Designing a nanobody against SlmA

The target is the nucleoid occlusion factor SlmA from Actinobacillus pleuropneumoniae serotype 7: MIQPTVKMPKKSVKERQQQVLEVLIGLLNSEDGMQRVTTERLAKAVGVSEGALYRYFPSKTKMFEALIERIEQTLTGYINASKRKENTTASTVKAILYTVIEFARKNPGVTRILTGHALMFEDDQLKARVAKFFDGLEFQFANILQMSKLREGKTFEDERALAGYLVNFCEGQFLRLVRSNFSYNQHQHFEKQWALIKPLFE

The starting binder is a nanobody: QWQLVESGGGLVQAGGSLRLSCTASGFTVGFDQMGWYRQTAGNEREWVAFITFLNFTFYADSVKGRFTISRDNAKNTVYLQMNSLKPEDTAVYYCAARDGNTKRRSWGQGTPVTVSS

The site is mostly helical. In the binder's CDR2 loop, F53, L54 and F56 cover a surface that includes target L21, R70, I71 and F103, while T52 hydrogen-bonds to target E22. CDR1 lies against target Y78, Y98 and T99, and CDR3 reaches target K106. Numbering is sequential along each chain, with no antibody scheme. All structures and outcomes here are predictions from modelled interfaces, not measurements. Each step mutates the working design, the best one so far.

How does N55E stack up against the starting design on binding? It is predicted to be roughly level. In CDR2, N55 only grazes target R70 and T74. A glutamate could in principle pair with that arginine, but E55 also just brushes it and forms no salt bridge. The mutation is not kept.

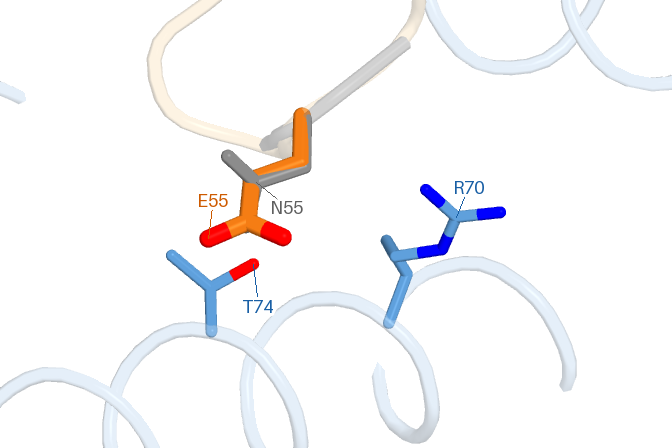
N55E is shown with the old side chain in gray, the new one in orange, and target R70 and T74 in blue. Here and below, any dashes link polar atoms that lie close in one sampled model; only those that persist from model to model count as bonds in the text.

Are G30K in CDR1 and G100A in CDR3 a gain, a loss or a wash? A predicted loss. G30 skims target K106, whereas K30 rests against it, possibly at the cost of bringing positive charges together. Position 100 has no stable contact either way. Binder V29 also loses its packing with target E102, and the pair is dropped.

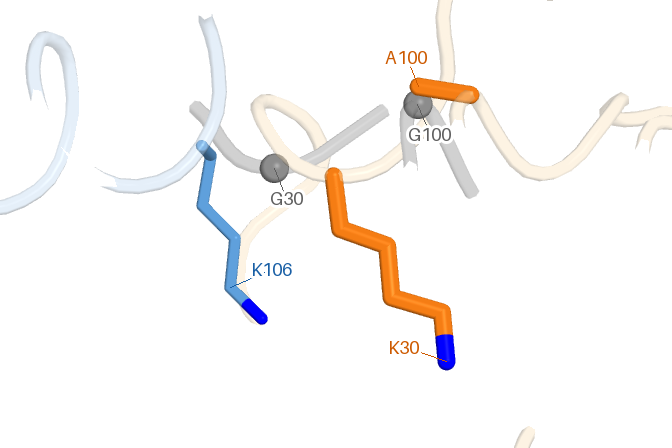
G30K and G100A are shown with target K106.

Do T52S and F58K, both in CDR2, disrupt association with the target? No, modelled association is about the same. F58 has no lasting contact, while K58 forms a salt bridge with target E22, but S52 gives up the threonine's hydrogen bond to that glutamate. The binder shifts too, bringing its F31 onto target Y78 and T99. These exchanges may cancel, and neither mutation is kept.

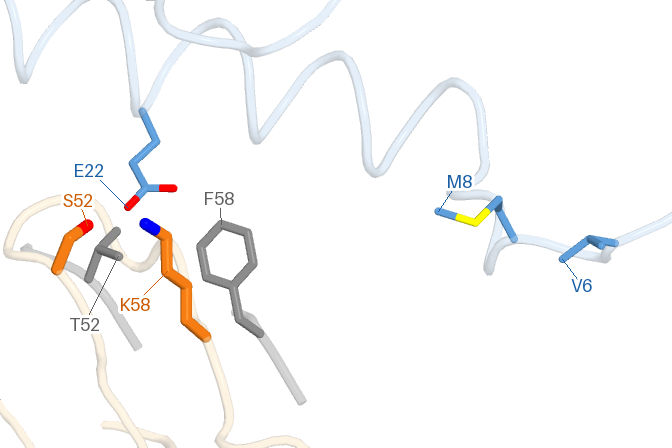
F58K and T52S appear with target V6, M8 and E22.

Where does a variant with F58I in CDR2 and R98Y and N101G in CDR3 stand on predicted binding? Probably behind the working design. Binder positions 58 and 98 hold no stable contact before or after. N101 leans on target K106, whereas G101 bonds with it backbone to backbone. The pose moves, engaging binder F31 at the expense of F27 and V29. No single cause stands out, and the starting design stays.

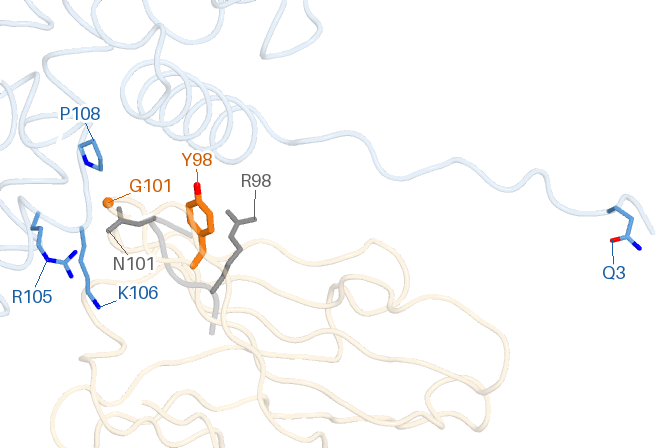
N101G and R98Y are drawn with target Q3, R105, K106 and P108.

Is the combination of T28D in CDR1 with G30K and G100A a gain, a loss or a wash? A large predicted gain, making this the working design. The binder settles into a different pose. Position 30 leaves target K106 to lie against Y78 and hydrogen-bond to it through the binder backbone, while binder F31 nestles against target T99, E102 and F103. A100 now skims target N29, K106 and N107.

The other two mutations lose without T28D, so the aspartate makes the difference in this combination. Yet position 28 merely trades a faint contact with target Y78 for one with Y98. Its effect may be indirect, through the way the loop sits.

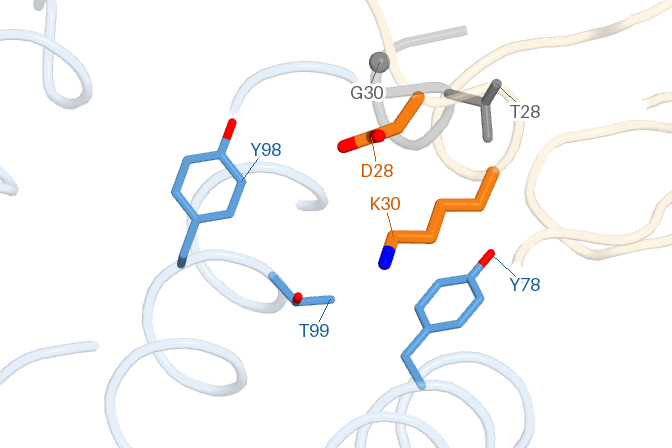
G30K and T28D are shown with target Y78, Y98 and T99, with the old binder laid onto the new pose.

Do F56Q in CDR2 and N101F in CDR3 disrupt association? Yes, it is predicted to weaken. F56 lies across target Q18, L21 and R70. Glutamine hydrogen-bonds to Q18 and R70 but loses the leucine, and binder L54 and N55 lose their backbone bonds to target R70. Position 101 meets target P108 with either side chain, so the missing ring at 56 is the likelier cause. Both mutations are discarded.

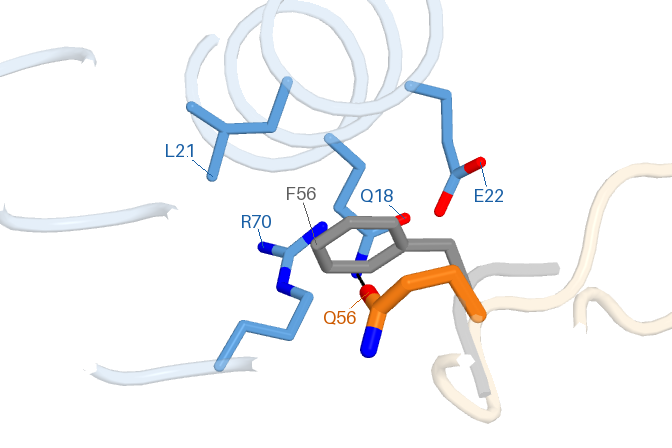
F56Q appears with target Q18, L21, E22 and R70.

How does T57I in CDR2 compare with the working design? It is slightly ahead in predicted binding and is carried forward. Threonine and isoleucine both make only glancing contact with target Q18, so the contacts do not explain this small gain.

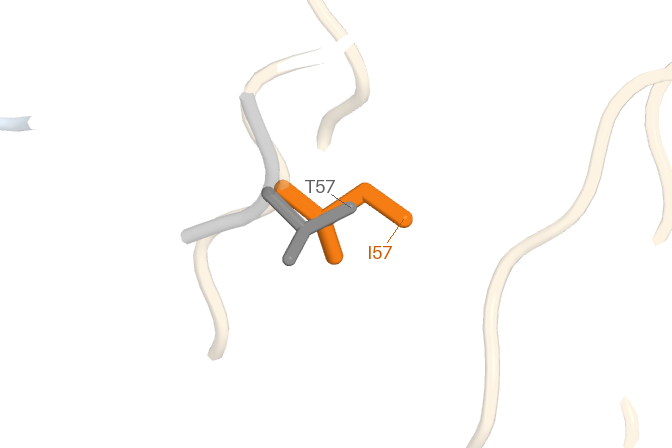
T57I is shown alone, with no target residue close enough to be drawn.

Do F31L in CDR1 and N55Y and F58R in CDR2 add up to a gain, a loss or a wash? A large predicted loss. In the working design, F31 sits among target T99, E102, F103 and K106, the N55 backbone bonds to target R70, and F58 now covers target Q18, Q19 and E22. The variant cannot be placed reliably, so its contacts are unknown. Removing two well-seated rings plausibly costs too much, though no mutation is isolated. None is kept.

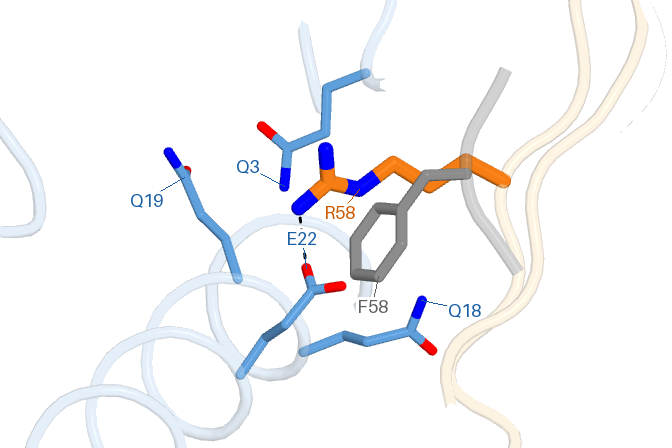
F58R is drawn with target Q3, Q18, Q19 and E22.

Does pairing D32Q in CDR1 with F56Q disturb association? Yes, severely, according to the prediction. D32 forms a salt bridge with target K106, which neutral Q32 hardly reaches, and binder D99 loses its bridge to the same lysine. Q56 again gains hydrogen bonds while giving up target L21. The fall is steeper than with the earlier F56Q pair, suggesting that negative charge around K106 matters. The working design is unchanged.

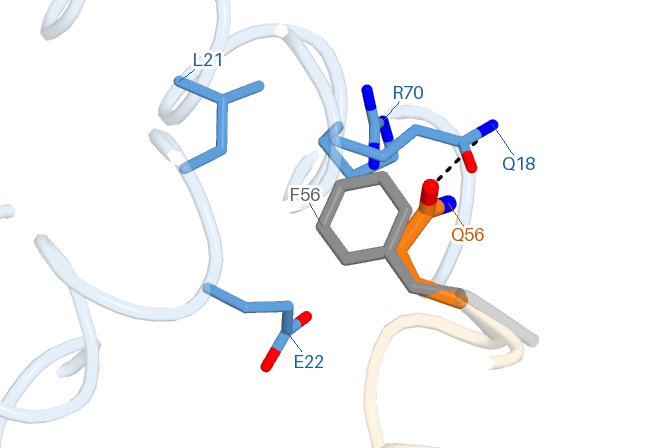
F56Q in this variant is shown with target Q18, L21, E22 and R70.

How does a variant with T52K and A100L measure up? It is far behind in computed binding and is set aside. Beforehand, T52 rests against target E22, and A100 lightly brushes target N29, K106 and N107. Lysine might seem a natural partner for the glutamate, but no dependable pose emerges. Both replacements are larger, so crowding is possible, although there are no contacts to confirm it.

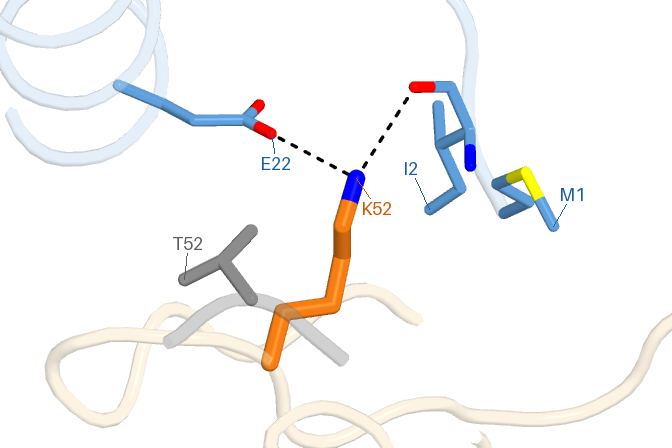
T52K appears with target M1, I2 and E22.

Is F31L with K103H in CDR3 a gain, a loss or a wash? A predicted loss. L31 keeps target F103 and K106 but no longer reaches T99 and E102. At binder position 103, only a marginal contact with target N29 disappears. The likelier explanation is that leucine covers less of this patch than a broad aromatic ring does. Neither mutation is retained.

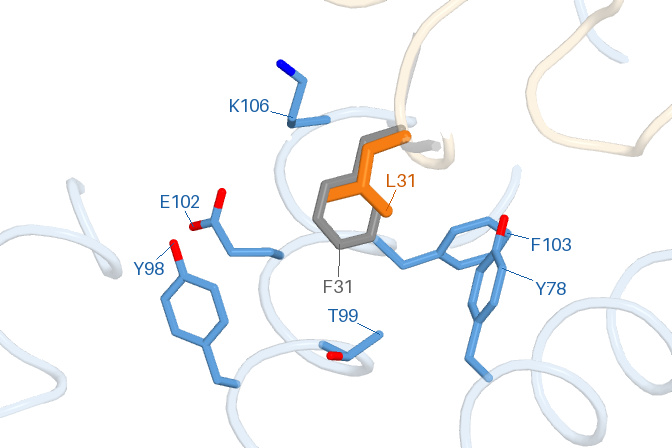
F31L is drawn with target Y78, Y98, T99, E102, F103 and K106.

Do L54V in CDR2 and N101Q disrupt association? Yes, it is expected to weaken. The shorter valine keeps its backbone bond and contact with target R70 but loses I71. Position 101 exchanges packing with target P108 for hydrogen bonds and packing with R105. These new contacts may not repay the lost hydrophobic ones, and the pair is dropped.

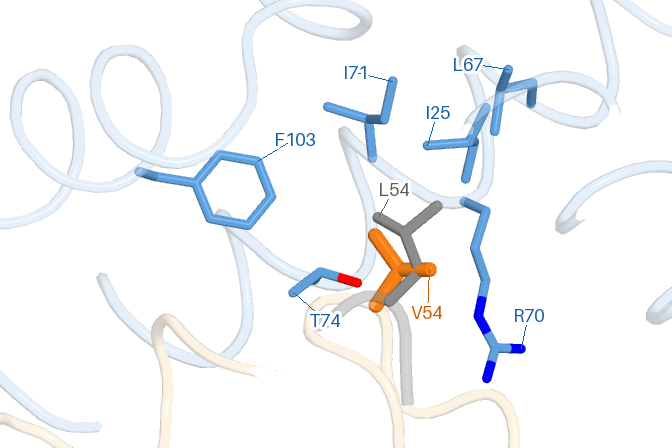
L54V is shown with target I25, L67, R70, I71, T74 and F103.

How do Q33D in CDR1 and T52S stack up against the working design? They come out ahead in predicted binding, and both are kept. S52 hydrogen-bonds to target E22, where T52 only rests against it. Binder F50 also meets E22, while F31 gains target Y78 and L54 gains target T74. Q33 only grazes E22, and D33 puts a like charge near it, which would normally be unfavorable. The serine bond and wider packing may outweigh that, but T52S brings no gain alongside F58K earlier, so context seems to matter.

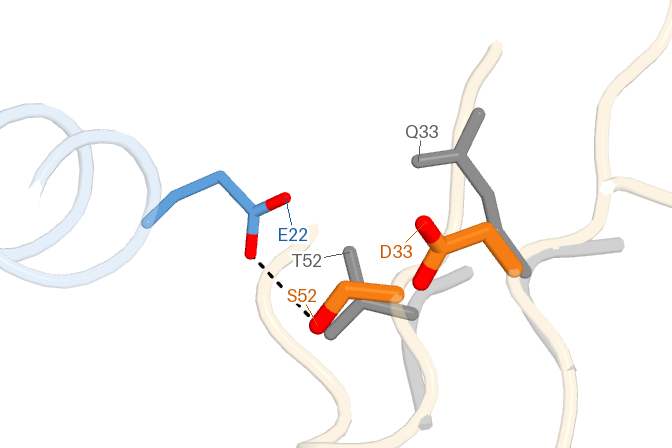
Q33D and T52S appear with target E22.

Is K30V a gain, a loss or a wash? A predicted loss, so lysine stays. Both residues lie against target Y78 and bond to it through the backbone, and the variant even adds contacts near the target's N-terminus. The contacts do not explain the result, though a β-branched valine may suit this loop less well.

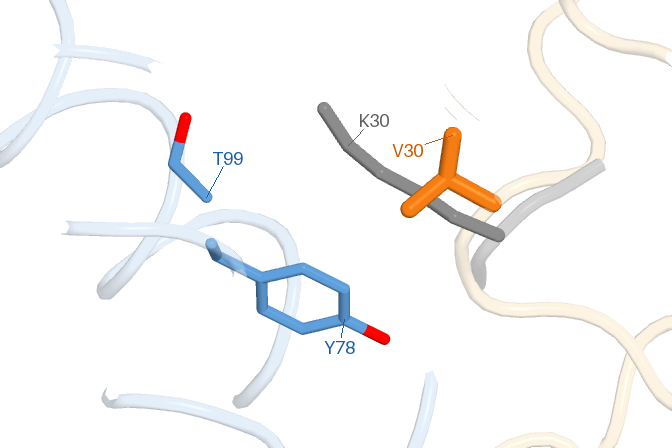
K30V is drawn with target Y78 and T99.

Does S52H interfere with association? Yes, modelled association weakens. Histidine presses against target E22 without making the serine's hydrogen bond. Binder F50 loses contact with that glutamate, and F53 with target I25, while binder R98 gains a salt bridge to E22. The bulkier side chain appears to unsettle its neighbours, and serine is retained.

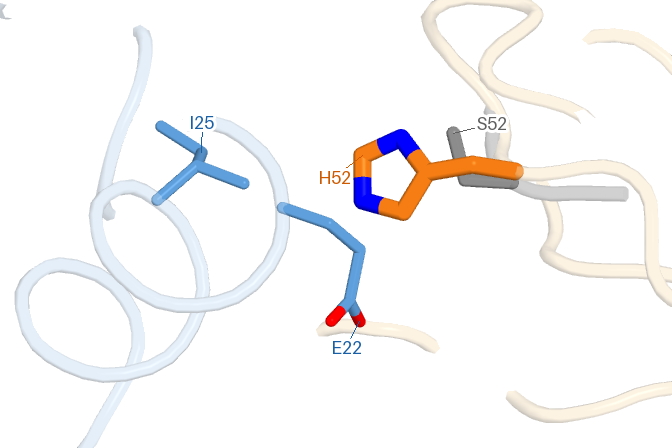
S52H is shown with target E22 and I25.

Where does D33N stand against the working design? Roughly level in predicted binding. Asparagine removes the like charge beside target E22 and makes only faint contact there, while binder F31 loses target Y78. Either these effects offset each other or the charge matters little. D33 stays.

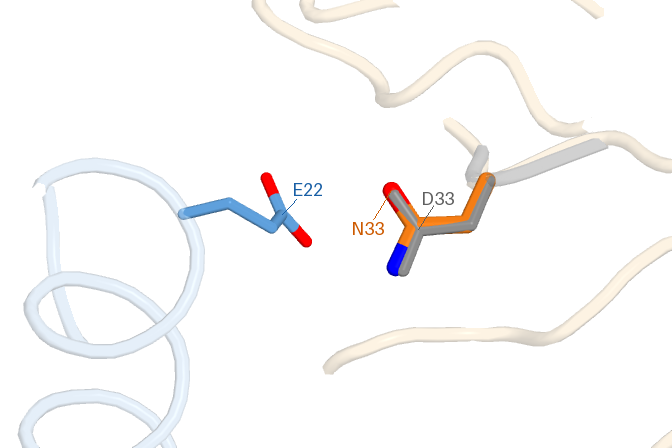
D33N appears with target E22.

The best design overall carries T28D, G30K, Q33D, T52S, T57I and G100A, and is predicted to bind far better than the start, with a confidently modelled interface: QWQLVESGGGLVQAGGSLRLSCTASGFDVKFDDMGWYRQTAGNEREWVAFISFLNFIFYADSVKGRFTISRDNAKNTVYLQMNSLKPEDTAVYYCAARDANTKRRSWGQGTPVTVSS

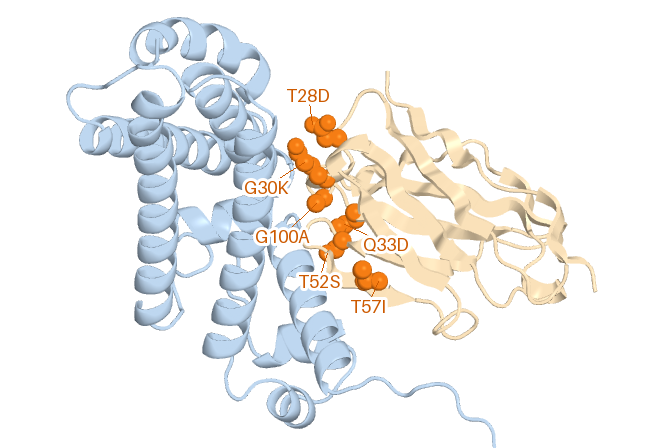
The whole final complex shows the target in pale blue, the binder in pale orange, and the side chains that differ from the start as orange spheres.

Against this target, the predictions favor a broad hydrophobic face built from CDR1 and CDR2. Binder position 31 appears to want an aromatic ring spanning target Y78, T99, E102 and F103, position 54 a leucine long enough to reach target I71, and position 56 a ring over target L21. Binder F58 and the untested F53 complete that face.

Around it, the models favor a small hydroxyl side chain at binder position 52 for target E22, and aspartates at 32 and 99 for target K106. They also favor D28, K30 and A100 as a set, which comes with the pose that lays binder K30 against target Y78. Binder position 33 accepts aspartate or asparagine about equally.

The predictions argue against shrinking the hydrophobic side chains, trading their packing for hydrogen bonds, placing bulk at binder position 52 or valine at 30, and removing negative charge beside target K106. Most of these lessons come from mutations made together, so they remain inferences about individual positions.